# Substitutions in an antibody against a sand fly acyl-CoA-binding protein homolog

The starting design was an antibody Fv set against a helix and nearby loops of its target, an acyl-CoA-binding protein homolog from Phlebotominae. Every structure and binding outcome here was computed, and none was measured.

Target sequence: MSLDEKFNEAAKTAREISDKVTKEEWMEVYALYKQATEGDNYRGRPSMGDIRGKALWQAWFNLIGMDQCEAKEKYITFVEQLCQVHRTNLN

Starting design: VH: EVKLQQSGAELARPGTSVKLSCKASGYDFTQHFMQWIKQRPGQGLEWIGAVFPLRGSTRFSQKFKGKATLTADKSSSTAYMQLSSLSSEDSAVYFCARDYYHGNRPYFFLFGYWGQGTSVTVSA VL: DIVMTQSQKFMSTSIGDRVSITCKASQNIGNNVAWYQQKPGQSPKLLIYSASNRNTGVPDRFIGSESGTDFTLTISNMQSEDLADYFCQQYTPGQSAFGAGTKLELK

This is the structural model for those sequences.
Amino acid sequence: MSLDEKFNEAAKTAREISDKVTKEEWMEVYALYKQATEGDNYRGRPSMGDIRGKALWQAWFNLIGMDQCEAKEKYITFVEQLCQVHRTNLN
Amino acid sequence: EVKLQQSGAELARPGTSVKLSCKASGYDFTQHFMQWIKQRPGQGLEWIGAVFPLRGSTRFSQKFKGKATLTADKSSSTAYMQLSSLSSEDSAVYFCARDYYHGNRPYFFLFGYWGQGTSVTVSA
Amino acid sequence: DIVMTQSQKFMSTSIGDRVSITCKASQNIGNNVAWYQQKPGQSPKLLIYSASNRNTGVPDRFIGSESGTDFTLTISNMQSEDLADYFCQQYTPGQSAFGAGTKLELK
């Protein structure tokens, strides 16, 4: 399978396990996904009252400079690890 | 208080390299871009590039690719710029600068805080 | 590459006058424009960001404005300490470029 096909399959898996992962795990899933699909986070920081949005924004911001192909590879690997931790088979 | 302290003046021969430093204090060094700007005598400002110290990732203006190398040492809160293959065109004052915040709102490629500048003279 | 053009290298003015420094972007950059003041032997100082917002401590006489890709810094009551070089800058995400600068001089 191509990198993009593996990435898309990992994205489907991430959605399937989203209710099983911790907030910290989800922040990393989100950050790698955004880096892989949109690149560097140069967007304005969310408002002060949006605590979850700020955490997600910061997680993505911290990946500035990561190549999009590298982000796809790390995303795939991390989703596989999450499936092992939560005893969920990849499809 | 944000402070950017730059290294002292440099005299160099053509074809050599020089490494300039910018020591930061008063903020989280890893969470802000460090920018570098060139100013030749009697001329305007030129953006060279930026480093993001947390990851060591860099951005460069096209003119300075291959001329400048930007690095950061998180443990000493110090950014570095190395200029290679020096020529008389490289004789200038070089500034480091940090991004700007208004309150909690960041402006990542806007230069809110500046070092005092480092003079580099390349003599034939 | 986005080019910022300051067409006047020098401008002659008098104390108390209203003076306007112009800068033109080569393409639409929204309000991603800043203005800097630099006096001899000093580092540049940020005056204006987002085309029209004054930085902390900048006097009210400094006024930034925009019209399309044309940007203006106006000093509404010029003071002797305002004699300096003025640079516009674009800061669209991930890059930066300066205009060539405009020096304010006394008539």
């Amino acid at each position: 399978m191509s990198l993009d096909e593996k990435f898309n399959e990992a994205a489907k898996t991430a959605r399937e396990i989203s209710d099983k992962v911790t907030k910290e795990e989800w922040m990393e899933v989100y950050a790698l996904y955004k880096q892989a699909t949109e690149g560097d986070n140069y967007r304005g920081r969310p408002s002060m009252g949006d605590i979850r949005g700020k955490a997600l924004w910061q997680a993505w911001f911290n990946l500035i400079g990561m190549d999009q192909c590298e982000a796809k590879e790390k995303y795939i690997t991390f989703v596989e690890q999450l499936c092992q931790v939560h005893r969920t088979n990849l499809n | 208080e944000v402070k950017l302290q730059q290294s002292g003046a440099e005299l160099a021969r053509p074809g050599t390299s020089v490494k300039l430093s910018c020591k930061a204090s008063g903020y989280d060094f890893t969470q802000h871009f460090m920018q570098w700007i060139k100013q030749r005598p009697g001329q305007g400002l030129e953006w060279i590039g930026a480093v993001f110290p947390l990851r060591g990732s860099t951005r460069f203006s096209q003119k300075f690719k291959g001329k400048a190398t930007l690095t950061a040492d998180k443990s000493s809160s110090t950014a570095y710029m190395q200029l290679s293959s020096l020529s008389s065109e490289d004789s200038a004052v070089y500034f480091c600068a940090r991004d700007y915040y208004h309150g909690n709102r960041p402006y990542f490629f806007l230069f809110g805080y500046w070092g005092q500048g480092t003079s580099v003279t390349v003599s034939a | 590459d986005i080019v910022m053009t300051q067409s006047q290298k020098f401008m002659s003015t008098s104390i108390g006058d209203r003076v306007s420094i112009t800068c033109k972007a080569s393409q639409n950059i929204g309000n991603n424009v800043a203005w800097y003041q630099q006096k001899p032997g000093q580092s540049p100082k940020l005056l204006i960001y987002s085309a029209s917002n004054r930085n902390t401590g900048v006097p009210d006489r400094f006024i930034g404005s925009e019209s399309g890709t044309d940007f203006t810094l106006t000093i509404s009551n010029m003071q002797s300490e305002d004699l300096a070089d003025y640079f516009c800058q674009q800061y669209t995400p991930g890059q930066s470029a300066f205009g060539a600068g405009t020096k304010l001089e006394l008539k």

Numbering runs sequentially along each chain. Heavy-chain Phe33, Phe52, Phe108 and Phe109, with light-chain Pro93, covered the target's Tyr42, Phe61 and Ile64. The heavy-chain CDR-H2 loop followed target residues 61 to 66 and reached Asp40, while heavy-chain Gln31 hydrogen-bonded to the target's Gln58.

Each mutant was built on the incumbent, the best design so far, and compared with it.

## Heavy-chain H102S + P106I

In CDR-H3, His102 had no steady target contact and Pro106 grazed the target's Arg45. The predicted effect of H102S + P106I on binding was unfavorable. The mutant had no reliable pose, and such sparse original contacts do not explain why.

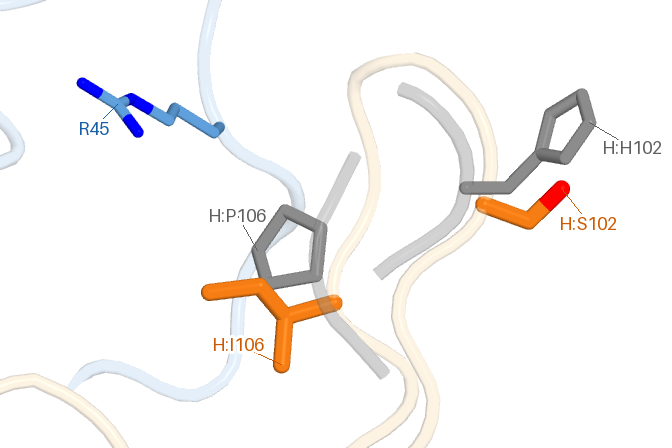
Heavy-chain H102S + P106I near target Arg45, with old side chains in gray, new ones in orange and target residues in blue. Dashes in these pictures mark polar contacts in a single prediction; a bond that most other predictions lack is treated as absent in the text.

## Heavy-chain P106I + light-chain Q95L

Here the replacement of heavy-chain Pro106, at the edge of the target's Arg45, came with a substitution at light-chain Gln95, a CDR-L3 residue with no lasting contact. Predicted affinity roughly matched the incumbent's, so the starting design stayed. Ile106 packed against the target's Phe61, while light-chain Leu95 made no steady contact. Isoleucine could evidently fit, which cast suspicion on H102S in the previous mutant.

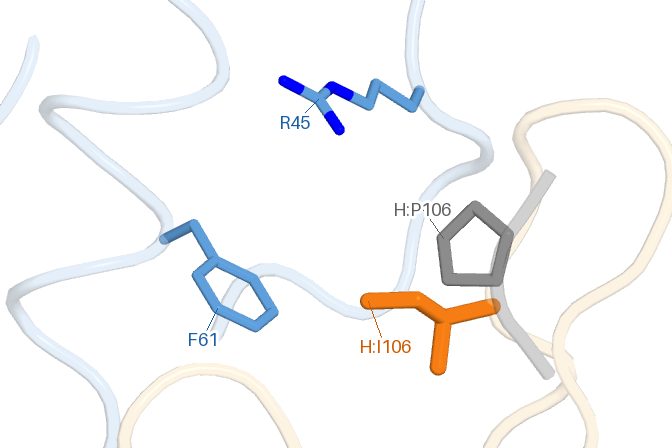
Heavy-chain P106I with target Arg45 and Phe61.

## Heavy-chain F33Y + F111M

Phe33 in CDR-H1 rested on the target's Tyr42 and Ile64, and Phe111 in CDR-H3 had no regular contact. On this prediction, F33Y + F111M would weaken binding. No dependable pose emerged. A hydroxyl may be unwelcome in that hydrophobic contact, though losing Phe111 could also have unsettled the antibody itself.

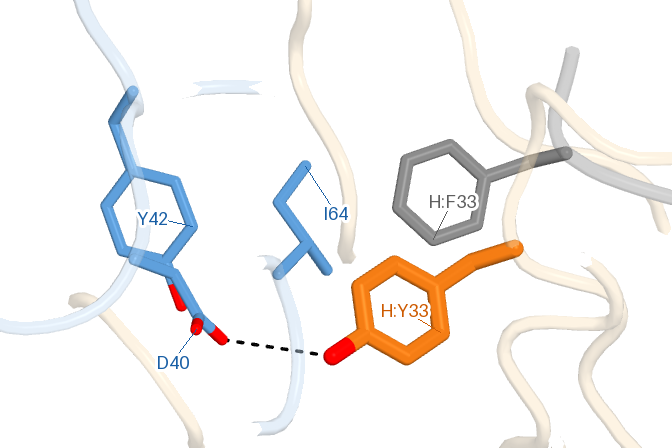
Heavy-chain F33Y with target Asp40, Tyr42 and Ile64.

## Heavy-chain F52Y + G103Y

Phe52 in CDR-H2 lay against the target's Phe61, Asn62 and Ile64, whereas Gly103 in CDR-H3 held no steady contact. Modelling suggested poorer binding, with no convincing placement on the target. Tyrosine might crowd the site at 52, or restrict a loop that needed glycine's flexibility at 103.

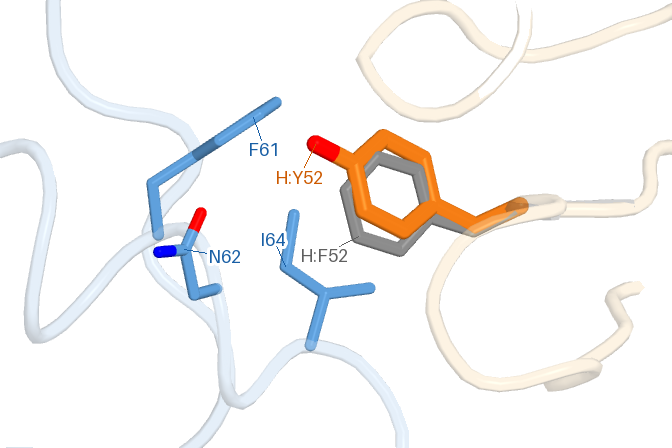
Heavy-chain F52Y laid onto the incumbent's pose, with target Phe61, Asn62 and Ile64.

## Heavy-chain F52Y + N104D

The same substitution at Phe52 was paired with one at CDR-H3 Asn104, which brushed the target's Arg45 and Met48. For predicted binding, the pair was detrimental, and the pose was again uncertain. Aspartate might have complemented Arg45, but no net benefit appeared. The shared Tyr52 was the simplest suspect, since burying an unpaired hydroxyl is costly.

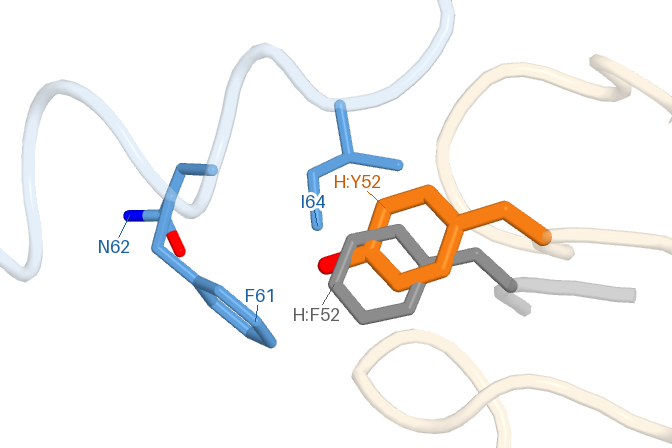
Heavy-chain F52Y with target Phe61, Asn62 and Ile64.

## Heavy-chain S57F + R59L

In CDR-H2, Ser57 hydrogen-bonded to the backbone of the target's Ile64 and touched Gly65. Arg59 formed a salt bridge with the target's Asp40 and a hydrogen bond with Tyr42. Predicted affinity improved greatly, and this mutant became the incumbent.

Phe57 packed on Ile64 and Gly65, Leu59 only skimmed Tyr42, and heavy-chain Pro106 gained contact with the target's Trp57. Exposed polar bonds compete with water and can be worth little, so trading them for nonpolar surface may have let the loops seat better. Neither substitution could be credited alone.

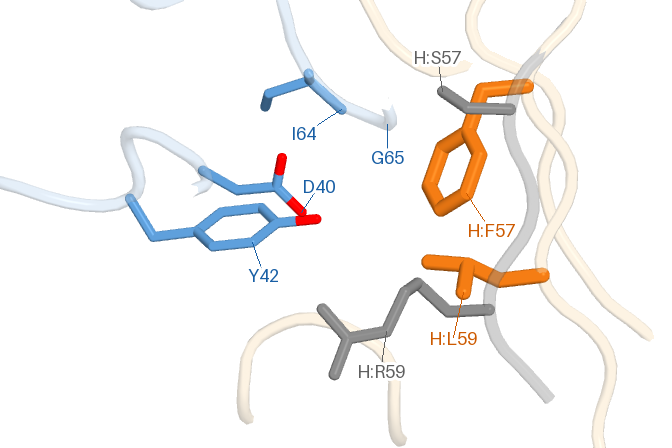
Heavy-chain S57F + R59L with target Asp40, Tyr42, Ile64 and Gly65.

## Heavy-chain F52L + R105L

Phe52 spanned the target's Phe61, Asn62 and Ile64, while Arg105 in CDR-H3 had no persistent contact. The predicted effect was strongly unfavorable.

Leu52 kept Phe61 and Ile64 but lost Asn62, and Leu105 grazed the target's Gly44. Despite some new packing nearby, heavy-chain Arg55, Asn104 and Pro106 lost their respective contacts with the target's Met66, Arg45 and Trp57. Either the smaller side chain at 52 or an altered CDR-H3 may have shifted the fit.

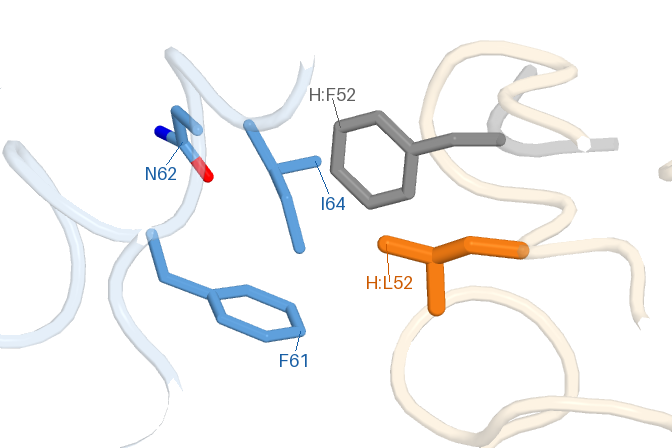
Heavy-chain F52L with target Phe61, Asn62 and Ile64.

## Heavy-chain F33L + F57E

Both rings touched the target's Ile64, with Phe33 also on Tyr42 and Phe57 on Gly65. Computed affinity fell far below the incumbent's, and no reliable pose was found. Leucine may have left a gap at 33, while glutamate would bring a negative charge near a hydrophobic loop and the target's Asp40.

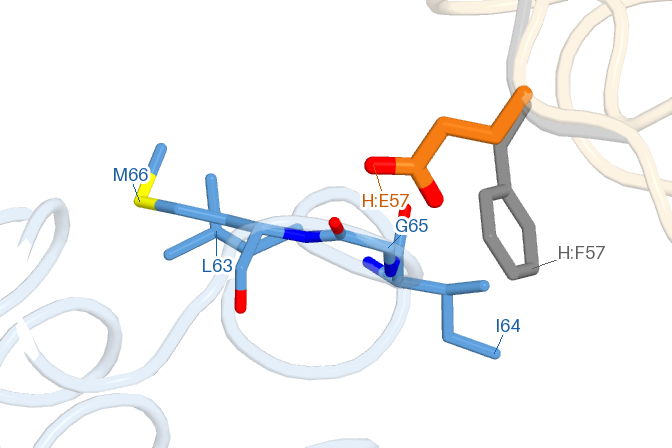
Heavy-chain F57E laid onto the incumbent's pose, with target Leu63, Ile64, Gly65 and Met66.

## Heavy-chain F52Y + L54S

Phe52 and its CDR-H2 neighbor Leu54 both leaned on the target's Asn62, with Phe52 also covering Phe61 and Ile64. On this prediction, binding would be much weaker. The mutant could not be placed with confidence. Tyr52 had now fared poorly with three different partners, although serine's small size at 54 may also have cost packing.

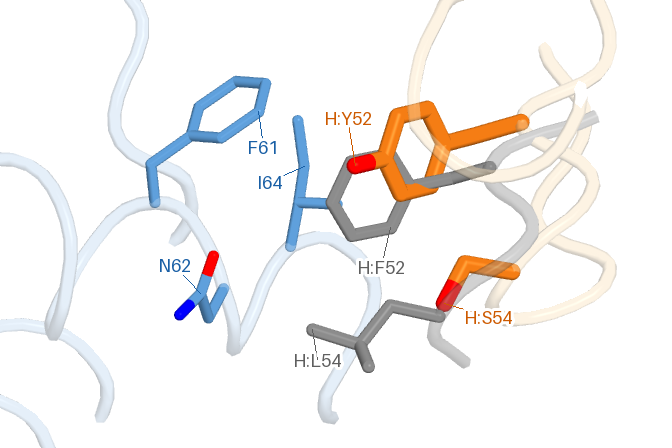
Heavy-chain F52Y + L54S with target Phe61, Asn62 and Ile64.

## Heavy-chain L54S + R55M

Leu54 covered the target's Asn62. Arg55 lay along Leu63 and Met66 and hydrogen-bonded to the Ile64 backbone. Modelling pointed to far poorer binding and gave no settled pose. Methionine can mimic arginine's aliphatic stem but not its hydrogen-bonding tip, and serine offers little surface, so either could have loosened CDR-H2.

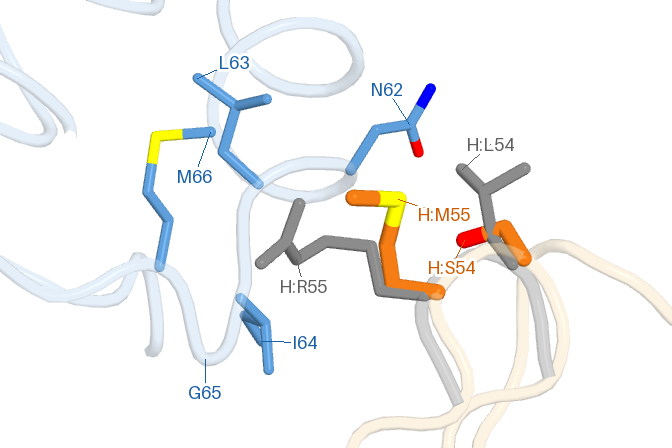
Heavy-chain L54S + R55M laid onto the incumbent's pose, with target residues Asn62 through Met66.

## Heavy-chain R55M + F57Y

Between them, Arg55 and Phe57 contacted the target from Leu63 to Met66. The pair was highly detrimental to predicted binding, leaving the pose unresolved. A second setback with Met55 hinted that arginine mattered, though the added hydroxyl at 57 could not be cleared.

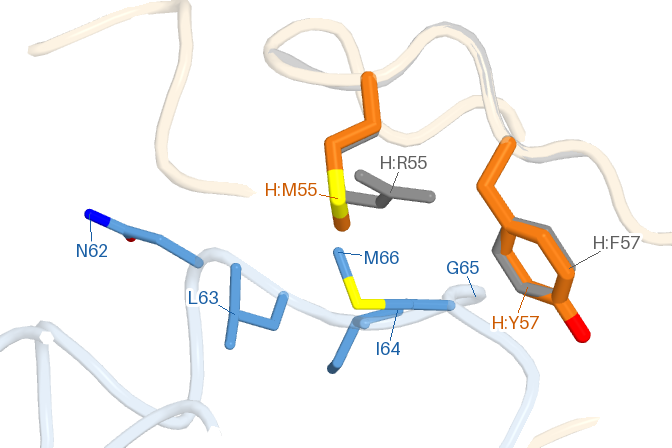
Heavy-chain R55M + F57Y laid onto the incumbent's pose, with target residues Asn62 through Met66.

## Heavy-chain L54F + N104Q

Leu54 sat on the target's Asn62, and in this incumbent Asn104 packed against Arg45 and Met48. Expected affinity worsened sharply, with no trustworthy pose. Both substitutions added bulk, perhaps more than one of these sites could take.

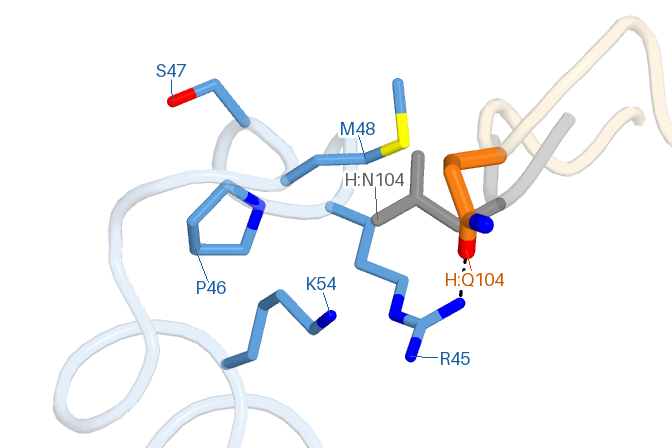
Heavy-chain N104Q with target Arg45, Pro46, Ser47, Met48 and Lys54.

## Heavy-chain F57L + F108N

Phe57 covered the target's Ile64 and Gly65, while CDR-H3 Phe108 nestled among its Tyr42, Trp57 and Phe61. The predicted effect was very unfavorable, and no clear pose formed. Small, polar asparagine is a poor stand-in among three aromatic rings, making it the likelier cause, though Leu57 was not tested alone.

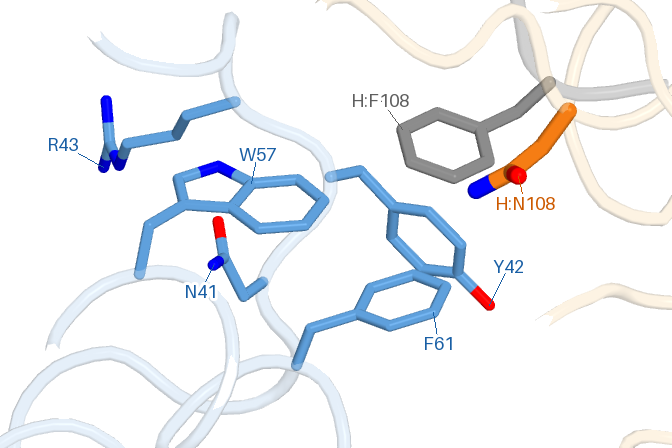
Heavy-chain F108N laid onto the incumbent's pose, with target Asn41, Tyr42, Arg43, Trp57 and Phe61.

## Heavy-chain F33W + L54S

Phe33 bridged the target's Tyr42 and Ile64, and Leu54 touched Asn62. Modelled affinity dropped far below the incumbent's, without a credible pose. Tryptophan may have been too large for the site, but Ser54 had also appeared in two earlier losing mutants.

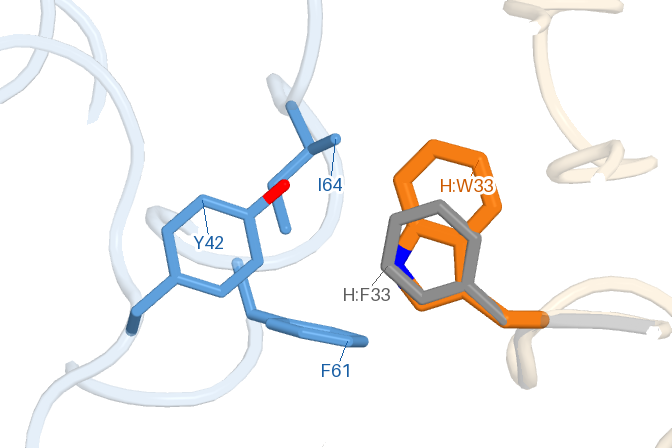
Heavy-chain F33W laid onto the incumbent's pose, with target Tyr42, Phe61 and Ile64.

## Heavy-chain L59I + P106I

Leu59 lightly touched the target's Tyr42, and Pro106 rested on its Trp57. On this prediction, L59I + P106I would strengthen binding, and the mutant became the incumbent.

Ile59 still only grazed Tyr42, while Ile106 packed on the target's Phe61. Heavy-chain Tyr101 gained a hydrogen bond to the target's Arg45, and heavy-chain Phe52 lost contact with Asn62. Extra hydrophobic reach at 106 plausibly helped, but P106I had brought no gain in two earlier mutants, so any benefit seemed to depend on its surroundings.

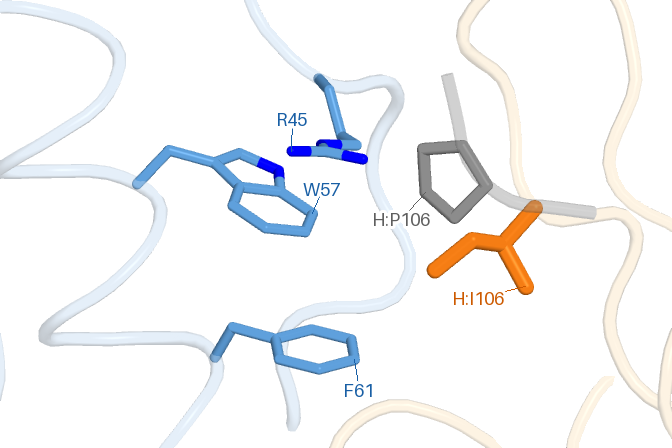
Heavy-chain P106I with target Arg45, Trp57 and Phe61.

## Heavy-chain H32S + F57A

His32 in CDR-H1 had no steady contact, and Phe57 lay on the target's Ile64 and Gly65. Modelling suggested better binding, so both substitutions were carried into a new incumbent.

Ser32 made no steady contact either, and Ala57 kept only Gly65. Heavy-chain Ile106 added the target's Arg45 and Trp57, while the Tyr101 hydrogen bond disappeared. The ring at 57 was thus dispensable here, suggesting that the earlier large gain may have owed more to replacing Arg59. Smaller side chains may have let the antibody settle differently, but the contacts did not show which substitution helped.

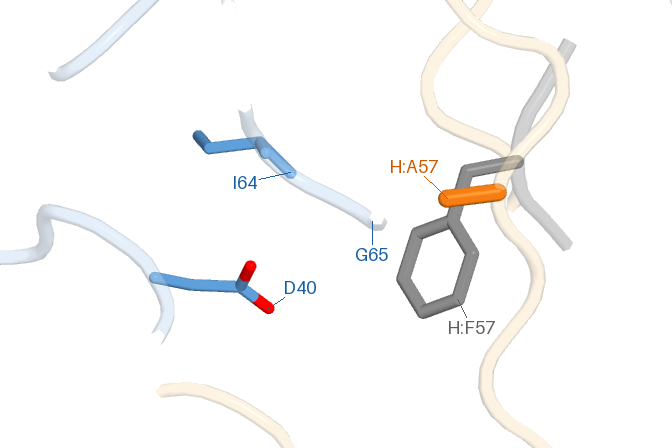
Heavy-chain F57A with target Asp40, Ile64 and Gly65.

## Heavy-chain Q31W + F108W

Gln31 in CDR-H1 hydrogen-bonded to the target's Gln58 and Asn62, and Phe108 packed on its Tyr42 and Phe61. For predicted binding, Q31W + F108W was detrimental, and the incumbent stayed.

The antibody adopted a different pose. Trp31 met the target's Leu32, Lys74, Thr77 and Phe78, while Trp108 lay against Thr77, Glu80, Gln81 and Gln84 and hydrogen-bonded to Glu80. The bulky rings may not have fitted the original site, and their new contacts apparently did not make up for leaving it.

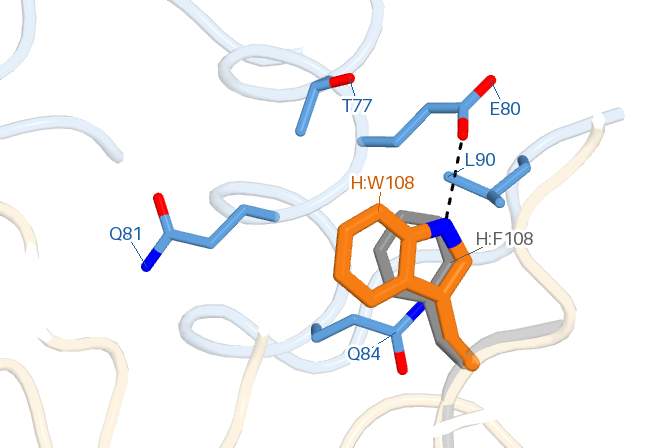
Heavy-chain F108W, with the incumbent laid onto the mutant's pose, beside target Thr77, Glu80, Gln81, Gln84 and Leu90.

## The final design

The best design overall carried heavy-chain H32S + S57A + R59I + P106I, with the light chain unchanged. It was predicted to bind far better than the starting design, and its interface was modelled with confidence.

Final sequence: VH: EVKLQQSGAELARPGTSVKLSCKASGYDFTQSFMQWIKQRPGQGLEWIGAVFPLRGATIFSQKFKGKATLTADKSSSTAYMQLSSLSSEDSAVYFCARDYYHGNRIYFFLFGYWGQGTSVTVSA VL: DIVMTQSQKFMSTSIGDRVSITCKASQNIGNNVAWYQQKPGQSPKLLIYSASNRNTGVPDRFIGSESGTDFTLTISNMQSEDLADYFCQQYTPGQSAFGAGTKLELK

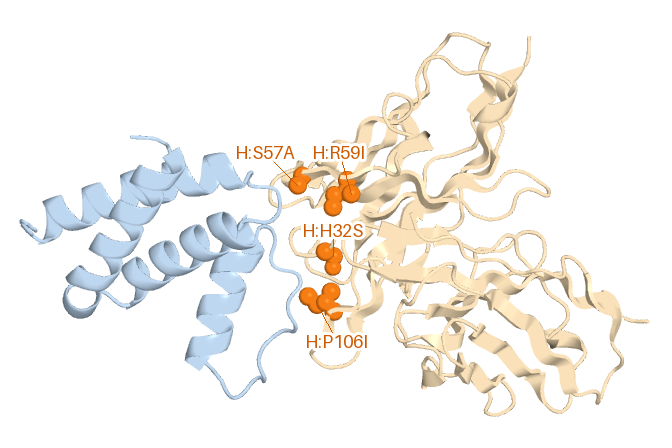
The final complex, with the target in pale blue, the binder in pale orange and side chains that differ from the start as orange spheres.

## What this target wants

The predictions favor hydrophobic cover over the target's Tyr42, Trp57, Phe61 and Ile64. Heavy-chain Phe33, Phe52 and Phe108 supplied most of it, joined by Ile106 and light-chain Pro93. Every mutant replacing one of those three phenylalanines fared worse, whether the newcomer was smaller, larger or more polar.

Around that core, they favor keeping heavy-chain Gln31 to hydrogen-bond with the target's Gln58 and Asn62, Leu54 against Asn62, and Arg55 along Leu63 and Met66. Heavy-chain Asn104 suited the target's loop, packing on Arg45 and bonding to the Pro46 backbone. Alanine sufficed at heavy-chain 57, facing the target's Gly65, and the better designs had a branched hydrophobic residue at 59 in place of the salt-bridging arginine.

The predictions argue against tyrosine at heavy-chain 52, serine at 54, methionine at 55 and tryptophans at 31 and 108 together. Because every substitution came with a partner, these preferences remain inferences, firmest where the same result recurred with different partners.